Mutational analysis of a minibinder against a DUF192 domain-containing protein

Target, a DUF192 domain-containing protein from Acidobacteriota (possibly a single domain of it): MTPLLLSLLLAATGTPDGGTVVAKGKAFLAEVASNPREQARGLMFRDRLAPDRCMIFIYPEDGYHSIWMKNCRISLDVVWITADGTVVETADNVPPCSPMKGDDCPSYGGTVPARHFVEFPAGTLKRLGLKKGDRIGWNLRLADGTAVEGGAKVPAEGAKARPAKKRTRK

Starting binder, 68 residues in three helices: RFEAVLAQMFRAFRQTIAEARPERSLRLLERGYRRYLALARRLRGVPGGARRLQKHYQVAMARLIEME

Structure prediction before any mutation:
Amino acid sequence: MTPLLLSLLLAATGTPDGGTVVAKGKAFLAEVASNPREQARGLMFRDRLAPDRCMIFIYPEDGYHSIWMKNCRISLDVVWITADGTVVETADNVPPCSPMKGDDCPSYGGTVPARHFVEFPAGTLKRLGLKKGDRIGWNLRLADGTAVEGGAKVPAEGAKARPAKKRTRK
Amino acid sequence: RFEAVLAQMFRAFRQTIAEARPERSLRLLERGYRRYLALARRLRGVPGGARRLQKHYQVAMARLIEME
Repeated sequence: MTPLLLSLLLAATGTPDGGTVVAKGKAFLAEVASNPREQARGLMFRDRLAPDRCMIFIYPEDGYHSIWMKNCRISLDVVWITADGTVVETADNVPPCSPMKGDDCPSYGGTVPARHFVEFPAGTLKRLGLKKGDRIGWNLRLADGTAVEGGAKVPAEGAKARPAKKRTRK
Repeated sequence: RFEAVLAQMFRAFRQTIAEARPERSLRLLERGYRRYLALARRLRGVPGGARRLQKHYQVAMARLIEME
């Protein structure tokens, strides 16, 4: 197997899509939801989302992206953004939904047109002062190898990753 | 009024999702999403129509995800 074929196989089988989202100067390691299956699953069934992680939901056109909390087990902060990364709507501390509710789980947001949205761990918006009018940037690589950049300028790879090493051992 | 049309379209859409195979399901899901968007655009002037459509779409997709 040639090195080129091996690289393609690793990209197809083991390398998840992902990248970096930057908000208020903080870098988050992002999971990407860019097709209907990924977007529908979202963060369903997750028991945690680390403070430096997020999920960005990428769409080809503007829409009213109401989020439905069915099967979501953790609280989330959500921002909806334009194609150029401007925050146009937020939802703070969106609660999980009990399986006992069946399909009666509530939906949040999607009240104005937005191109994309980002789900953060609950508390992120307050911690950063992230609000409507702010800009978010991203630098992503999809599972097929396609690079997706947008919004505010994102430093090449992981500008915030280094702060995690600077303090004390936890 | 579009209620009967909506019901028929949702039934067909749910069948399409339920019959999807792993490889073919992605293309069918993308087609279903585009049909959902087209219908949502037609429902912009109908009070509650787009929200009902979105809810039906979300439920159908959740059923697919839950089956995995």

Binder helix 3 lies across target Trp68, bonds to the target backbone at Tyr64, Ser66 and Asp103, and sets its Ile65 against target Ala40, Arg41 and Met44. Helix 2 meets target Asn35, Pro36, Arg37, Tyr59 and Glu61. All structures and binding outcomes described here come from computation, and none from measurement. Each design mutates the parent sequence, which is the best binder up to that point.

(1) E68F replaces the binder's C-terminal glutamate, which forms salt bridges with target Arg37 and Arg41. Predicted affinity decreases sharply, and the starting binder remains the parent sequence. The mutant cannot be placed reliably on the target. A likely reason is that phenylalanine offers no negative charge to complement the arginine pair.

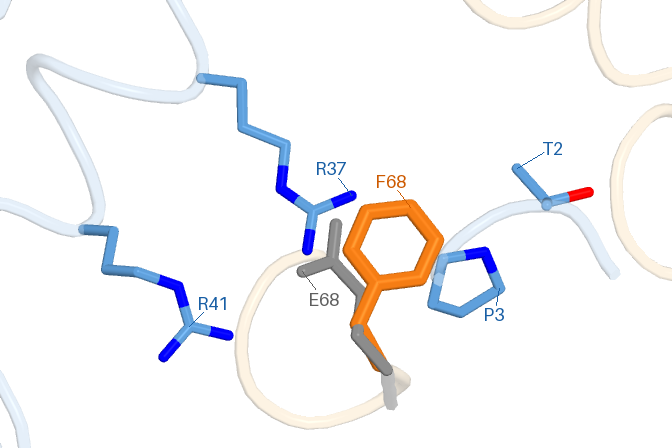
E68F with target Thr2, Pro3, Arg37 and Arg41; in close-ups the old side chain is gray, the new one orange and target residues blue. These views use one predicted model apiece and draw its polar contacts as dashes; the text counts only contacts that most of the models share.

(2) R35E reverses a charge on helix 2, at a position with no persistent target contact. Computed binding goes up, and the mutation is carried forward. Glu35 also stays clear of the target, so contacts do not explain the gain. It may ease repulsion within this arginine-rich helix.

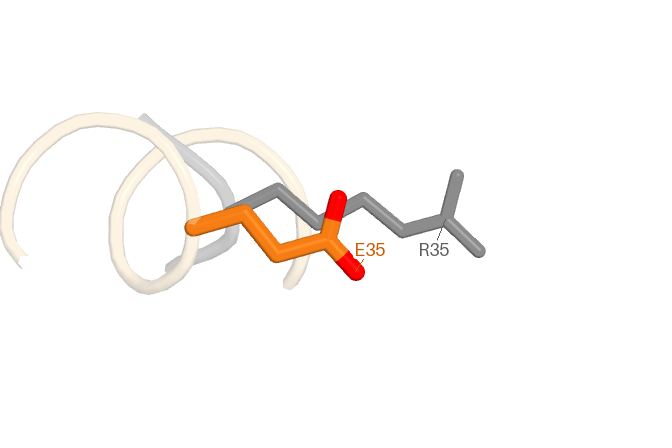
R35E, with no target residue near enough to draw.

(3) T16V, S25E and L37R are introduced together. Binder Thr16 has no lasting contact, Ser25 only grazes target Arg37, and Leu37 rests against target Glu61. The modelled interface improves, and all three mutations enter the parent sequence. Glu25 now lies against target Arg37 in a salt bridge, while Arg37 of the binder pairs with target Glu61 and hydrogen bonds to the backbone of target Asp62. The matched charges plausibly account for the gain, although no mutation is tested separately.

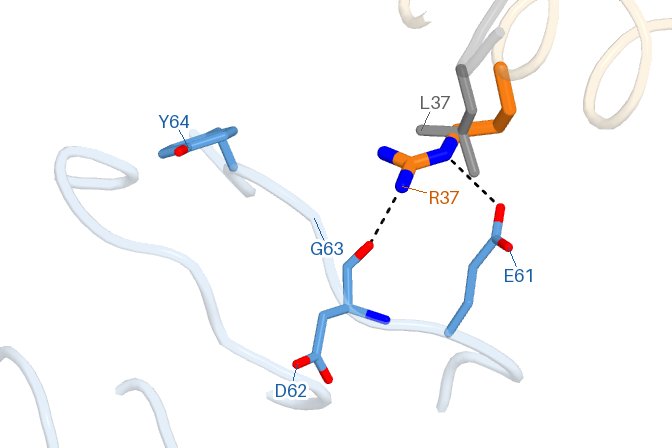
L37R with target Glu61, Asp62, Gly63 and Tyr64.

(4) L26S and L29Y alter leucines that touch target Asn35 and Arg37, respectively, and I65Q alters the residue on target Ala40, Arg41 and Met44. The set is predicted to be strongly deleterious and is discarded. Tyr29 spreads over target Pro36, Arg37 and Ala40, but Ser26 disengages and Gln65 no longer reaches target Met44. Binder Glu66 and Glu68 also lose their bonds to target Asn71 and Arg41. A polar amide may suit the largely nonpolar patch at position 65 poorly, though its share of the loss is unknown.

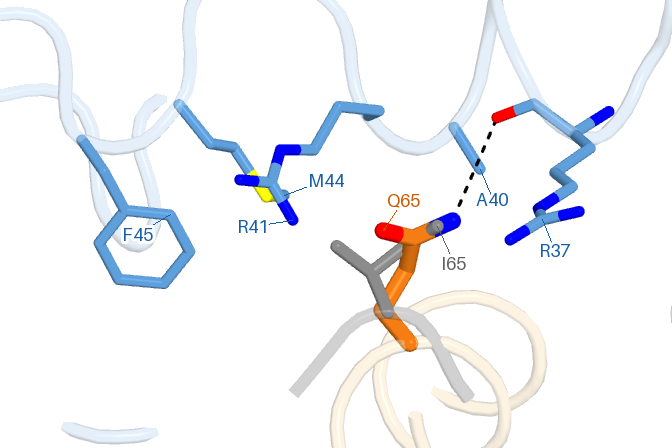
I65Q with target Arg37, Ala40, Arg41, Met44 and Phe45.

(5) L28V shortens a helix 2 residue that makes no regular contact with the target. Computed binding goes down, so Leu28 is retained. Val28 is likewise outside the interface, which suggests an indirect cause, such as poorer internal packing or valine's lower helix propensity.

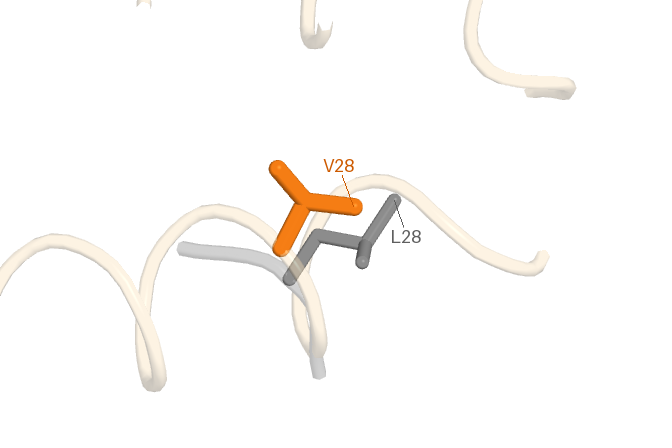
L28V, with no target residue within drawing range.

(6) R52K, Q54H, Q58H and I65F all fall on helix 3. Binder Arg52 has no stable partner on the target, whereas Gln54 and Gln58 hydrogen bond to the target backbone at Tyr64 and Ser66. Gln58 also touches target Trp68, and Ile65 covers the patch around target Met44. The mutations are predicted to destabilize the complex severely, and none is kept. No dependable binding mode emerges, so lost hydrogen bonds and crowding at position 65 are only possible explanations.

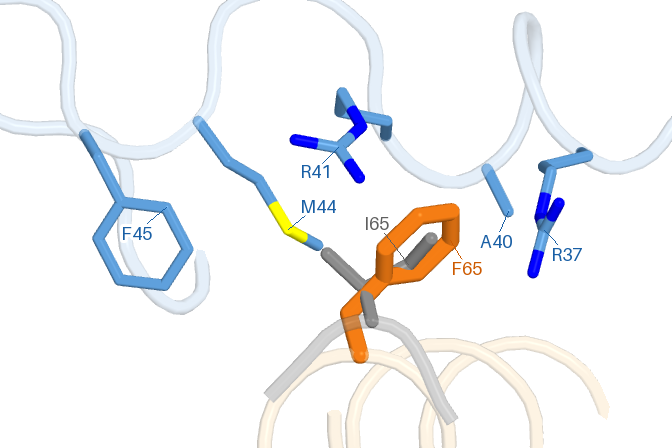
I65F with target Arg37, Ala40, Arg41, Met44 and Phe45.

(7) Q15E, E19D and Y36F change noncontacting residues, while Q58F replaces the glutamine that meets target Ser66 and Trp68. Predicted affinity increases, and this design becomes the parent sequence. Phe58 gives up the backbone hydrogen bond but lies against both target residues. The binder also shifts: Glu15 reaches target Pro36, and Arg1, Ala4 and Val5 gather on target Tyr64, while helix 2 loses contacts with target Asn35, Pro36 and Arg37. Aromatic packing and the engagement of helix 1 may both contribute.

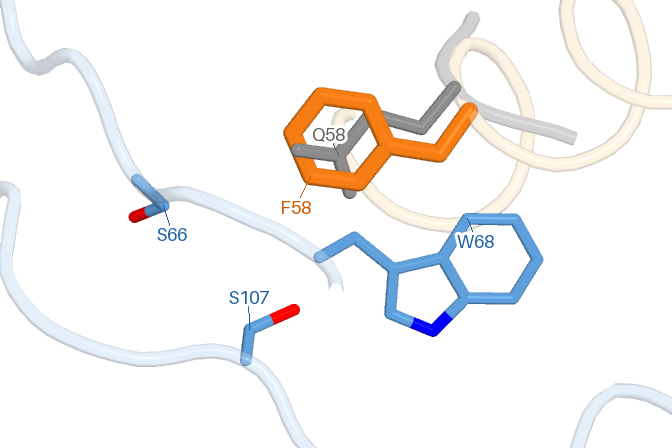
Q58F with target Ser66, Trp68 and Ser107.

(8) V59A trims a helix 3 side chain that sits against target Trp68 and Asp103. The modelled interface deteriorates, and the parent sequence is unchanged. Ala59 scarcely reaches either residue, and the binder moves, releasing target Tyr64 and recovering helix 2 contacts. In this background, the valine may help to hold the orientation that engages helix 1.

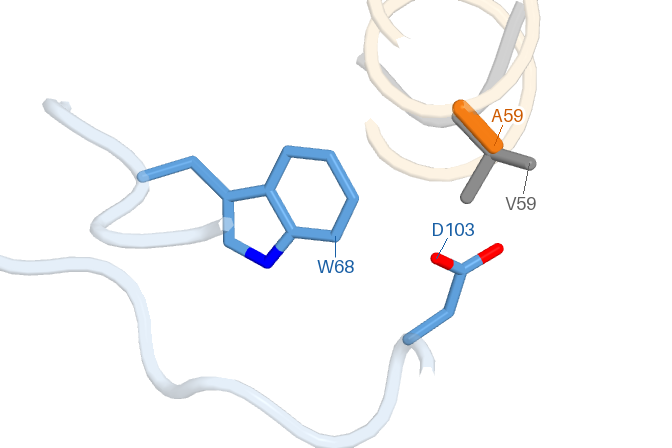
V59A with target Trp68 and Asp103.

(9) A4W, E25Y and K55M affect one residue in each helix. Binder Ala4 touches target Tyr64, Glu25 pairs with target Arg37, and Lys55 lies along target Trp68 while bonding to the backbone of target Asp103. Computed binding goes down steeply, and the design is dropped. Trp4 contacts target Asp62, Tyr64 and Pro113, but Tyr25 leaves the interface and Met55 keeps only the tryptophan contact. The added packing apparently cannot replace the lost salt bridge and hydrogen bond.

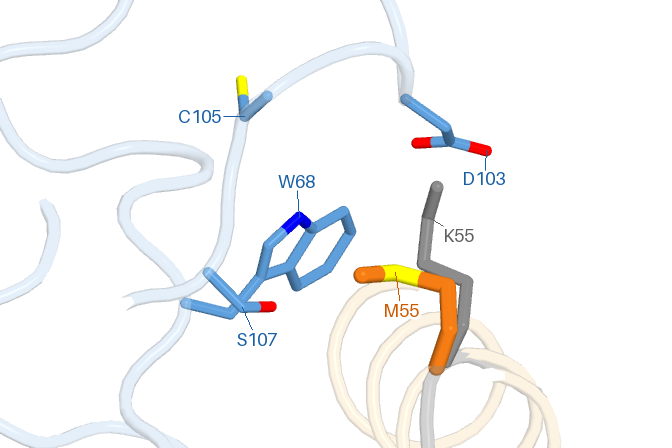
K55M with target Trp68, Asp103, Cys105 and Ser107.

(10) H56F exchanges a helix 3 residue with no sustained target contact. The mutation is predicted to be roughly neutral, and the parent sequence stands. Phe56 does not engage the target either, consistent with a tolerant position outside the interface.

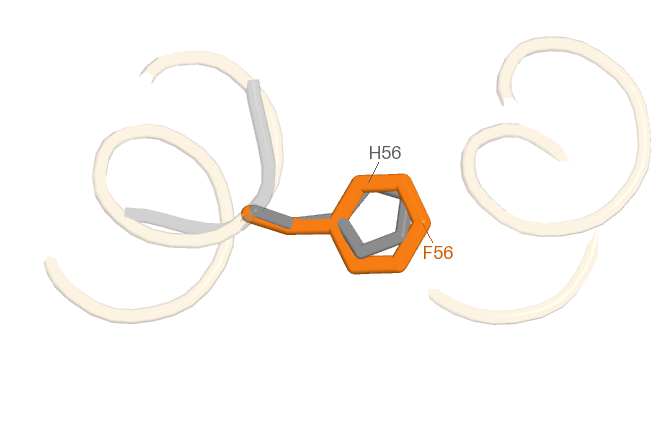
H56F, with no target residue close enough to show.

(11) R1M, L6R, F58K and V59I are combined. Binder Arg1 touches target Tyr64 and bonds to the backbone of target Gly110, while Leu6 is outside the interface. Phe58 and Val59 both meet target Trp68, along with target Ser66 and Asp103, respectively. Predicted affinity decreases greatly, and the mutations are not adopted. Lys58 touches the tryptophan and bonds to the serine backbone, and Ile59 preserves the valine's contacts. However, the binder shifts toward helix 2 contacts and its N-terminal region leaves target Tyr64, which may underlie the loss.

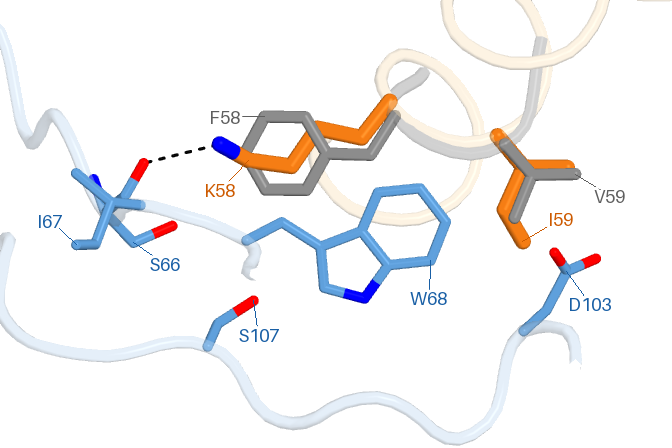
F58K and V59I with target Ser66, Ile67, Trp68, Asp103 and Ser107.

(12) R52A removes a helix 3 charge that has no consistent target partner. It is predicted to destabilize the complex, so Arg52 stays. Ala52 makes no contact either, yet the binder again trades target Tyr64 for helix 2 contacts. The arginine may influence orientation indirectly, in a way that local contacts do not reveal.

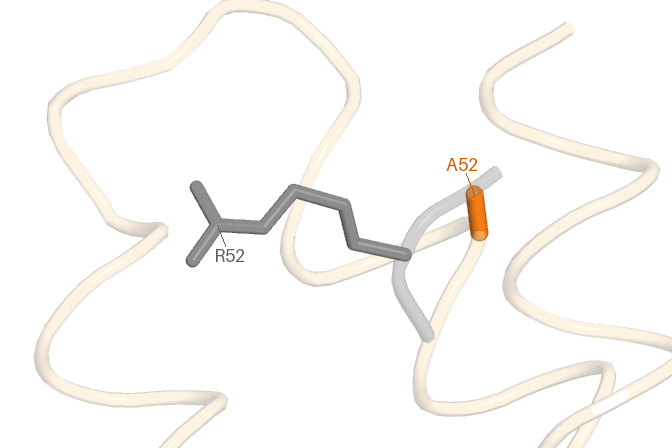
R52A, with the old binder laid onto the new pose and no target residue near enough to draw.

(13) A12Y, F58H, V59F and I65F place rings at interface positions. Binder Ala12 touches target Pro36, Phe58 and Val59 flank target Trp68, and Ile65 meets target Ala40, Arg41 and Met44. The modelled interface deteriorates markedly, and the design is set aside. Every new ring makes contact, with Tyr12 adding target Tyr59 and Phe65 adding target Arg37. Although binder Glu66 gains a salt bridge to target Lys70, binder Arg63 and Glu68 lose theirs to target Asp103 and Arg37. The extra bulk may displace these neighboring charge pairs.

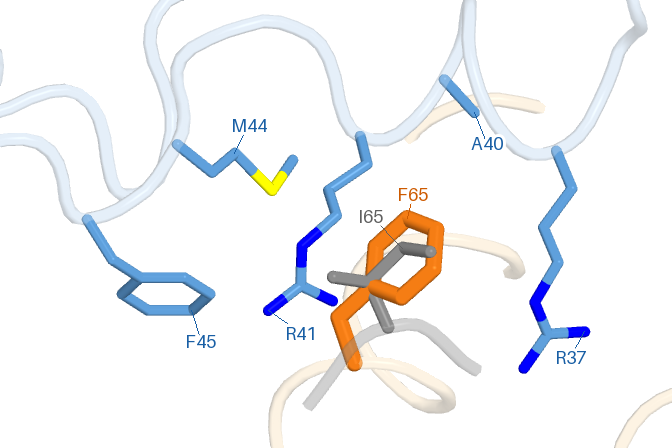
I65F in design 13, with target Arg37, Ala40, Arg41, Met44 and Phe45.

(14) Q8F, V16E and I65D each exchange polar and nonpolar character. Binder Gln8 hydrogen bonds to target His65 and the backbone of target Tyr64, Val16 rests on target Pro36, and Ile65 occupies the patch around target Met44. Computed binding goes down by a wide margin, leaving the parent sequence in place. The binder's position is too uncertain to assign contacts. Each mutation could contribute, since phenylalanine cannot form the glutamine's hydrogen bonds and carboxylates are costly to bury against nonpolar groups.

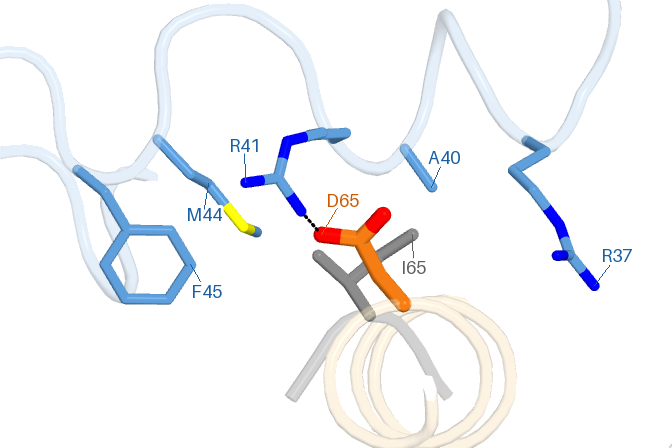
I65D with target Arg37, Ala40, Arg41, Met44 and Phe45.

(15) L6R and E30R, at noncontacting positions, accompany F58H and V59A, whose original residues share target Trp68 and touch target Ser66 and Asp103, respectively. Predicted affinity is essentially unchanged, and the design is not carried forward. Neither new arginine engages the target. His58 and Ala59 touch only the tryptophan, which binder Ala62 releases, while binder Gln8 gains target Gly63 and Arg51 bonds to the backbone of target Gly109. Because V59A alone is predicted to be deleterious, the other mutations appear to compensate.

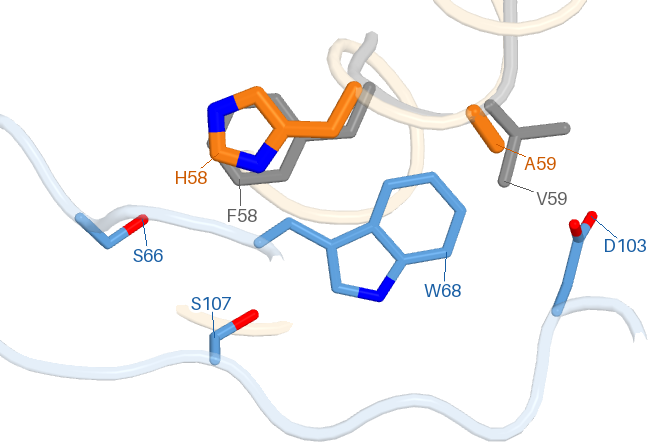
F58H and V59A with target Ser66, Trp68, Asp103 and Ser107.

(16) M9I in helix 1, P22S in the following loop, and H56F and V59A in helix 3 are made together. Of the original residues, only Val59 has steady contacts, with target Trp68 and Asp103. The combination is predicted to be beneficial and is adopted. Ala59 just brushes those residues, and the other three stay outside the interface. Binder Asp19 gains a salt bridge and a backbone hydrogen bond with target Arg37, although binder Leu64 leaves that residue and Arg21 brings a like charge near it. Ser22 may let the loop rearrange, but its effect is not isolated.

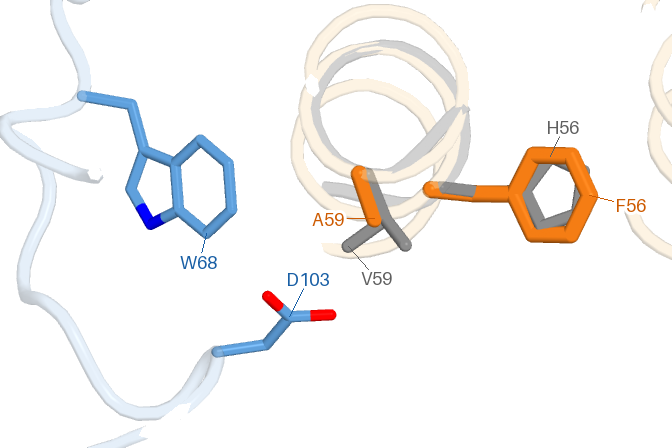
V59A and H56F with target Trp68 and Asp103.

Design 16 is the best overall, with a confidently modelled interface and computed binding far above that of the starting binder. It carries M9I, Q15E, T16V, E19D, P22S, S25E, R35E, Y36F, L37R, H56F, Q58F and V59A.

Final sequence: RFEAVLAQIFRAFREVIADARSERELRLLERGYREFRALARRLRGVPGGARRLQKFYFAAMARLIEME

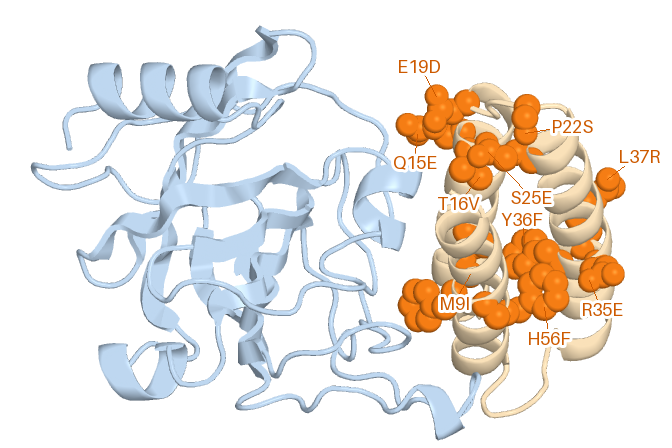
The final complex, with the target pale blue, the binder pale orange and side chains that differ from the start as orange spheres.

The predictions favor acidic side chains around target Arg37 and Arg41, supplied by binder Asp19, Glu25 and Glu68, of which only Glu68 is tested alone. They also favor isoleucine at binder position 65, on target Ala40, Arg41 and Met44. Every design with glutamine, aspartate or phenylalanine there loses much predicted affinity, though always alongside other mutations.

Around target Trp68, the favored arrangement combines binder Lys55, which both packs and bonds to the backbone, with Phe58 and a small Ala62. Position 59 accepts valine or alanine, depending on the background. Polar contacts surround this core, from binder Gln8 and Gln54 to the backbone of target Tyr64, from Arg63 to target Asp103, and from Glu66 to target Asn71. The better models also keep binder Arg1, Ala4 and Val5 against target Tyr64.

The predictions disfavor trading salt bridges or hydrogen bonds for bulk as a general tactic, the design containing Q58F being an exception. They also argue against crowding helix 3 with several new rings, and against shortening binder Leu28 or Arg52, which matter in the models without any lasting target contact.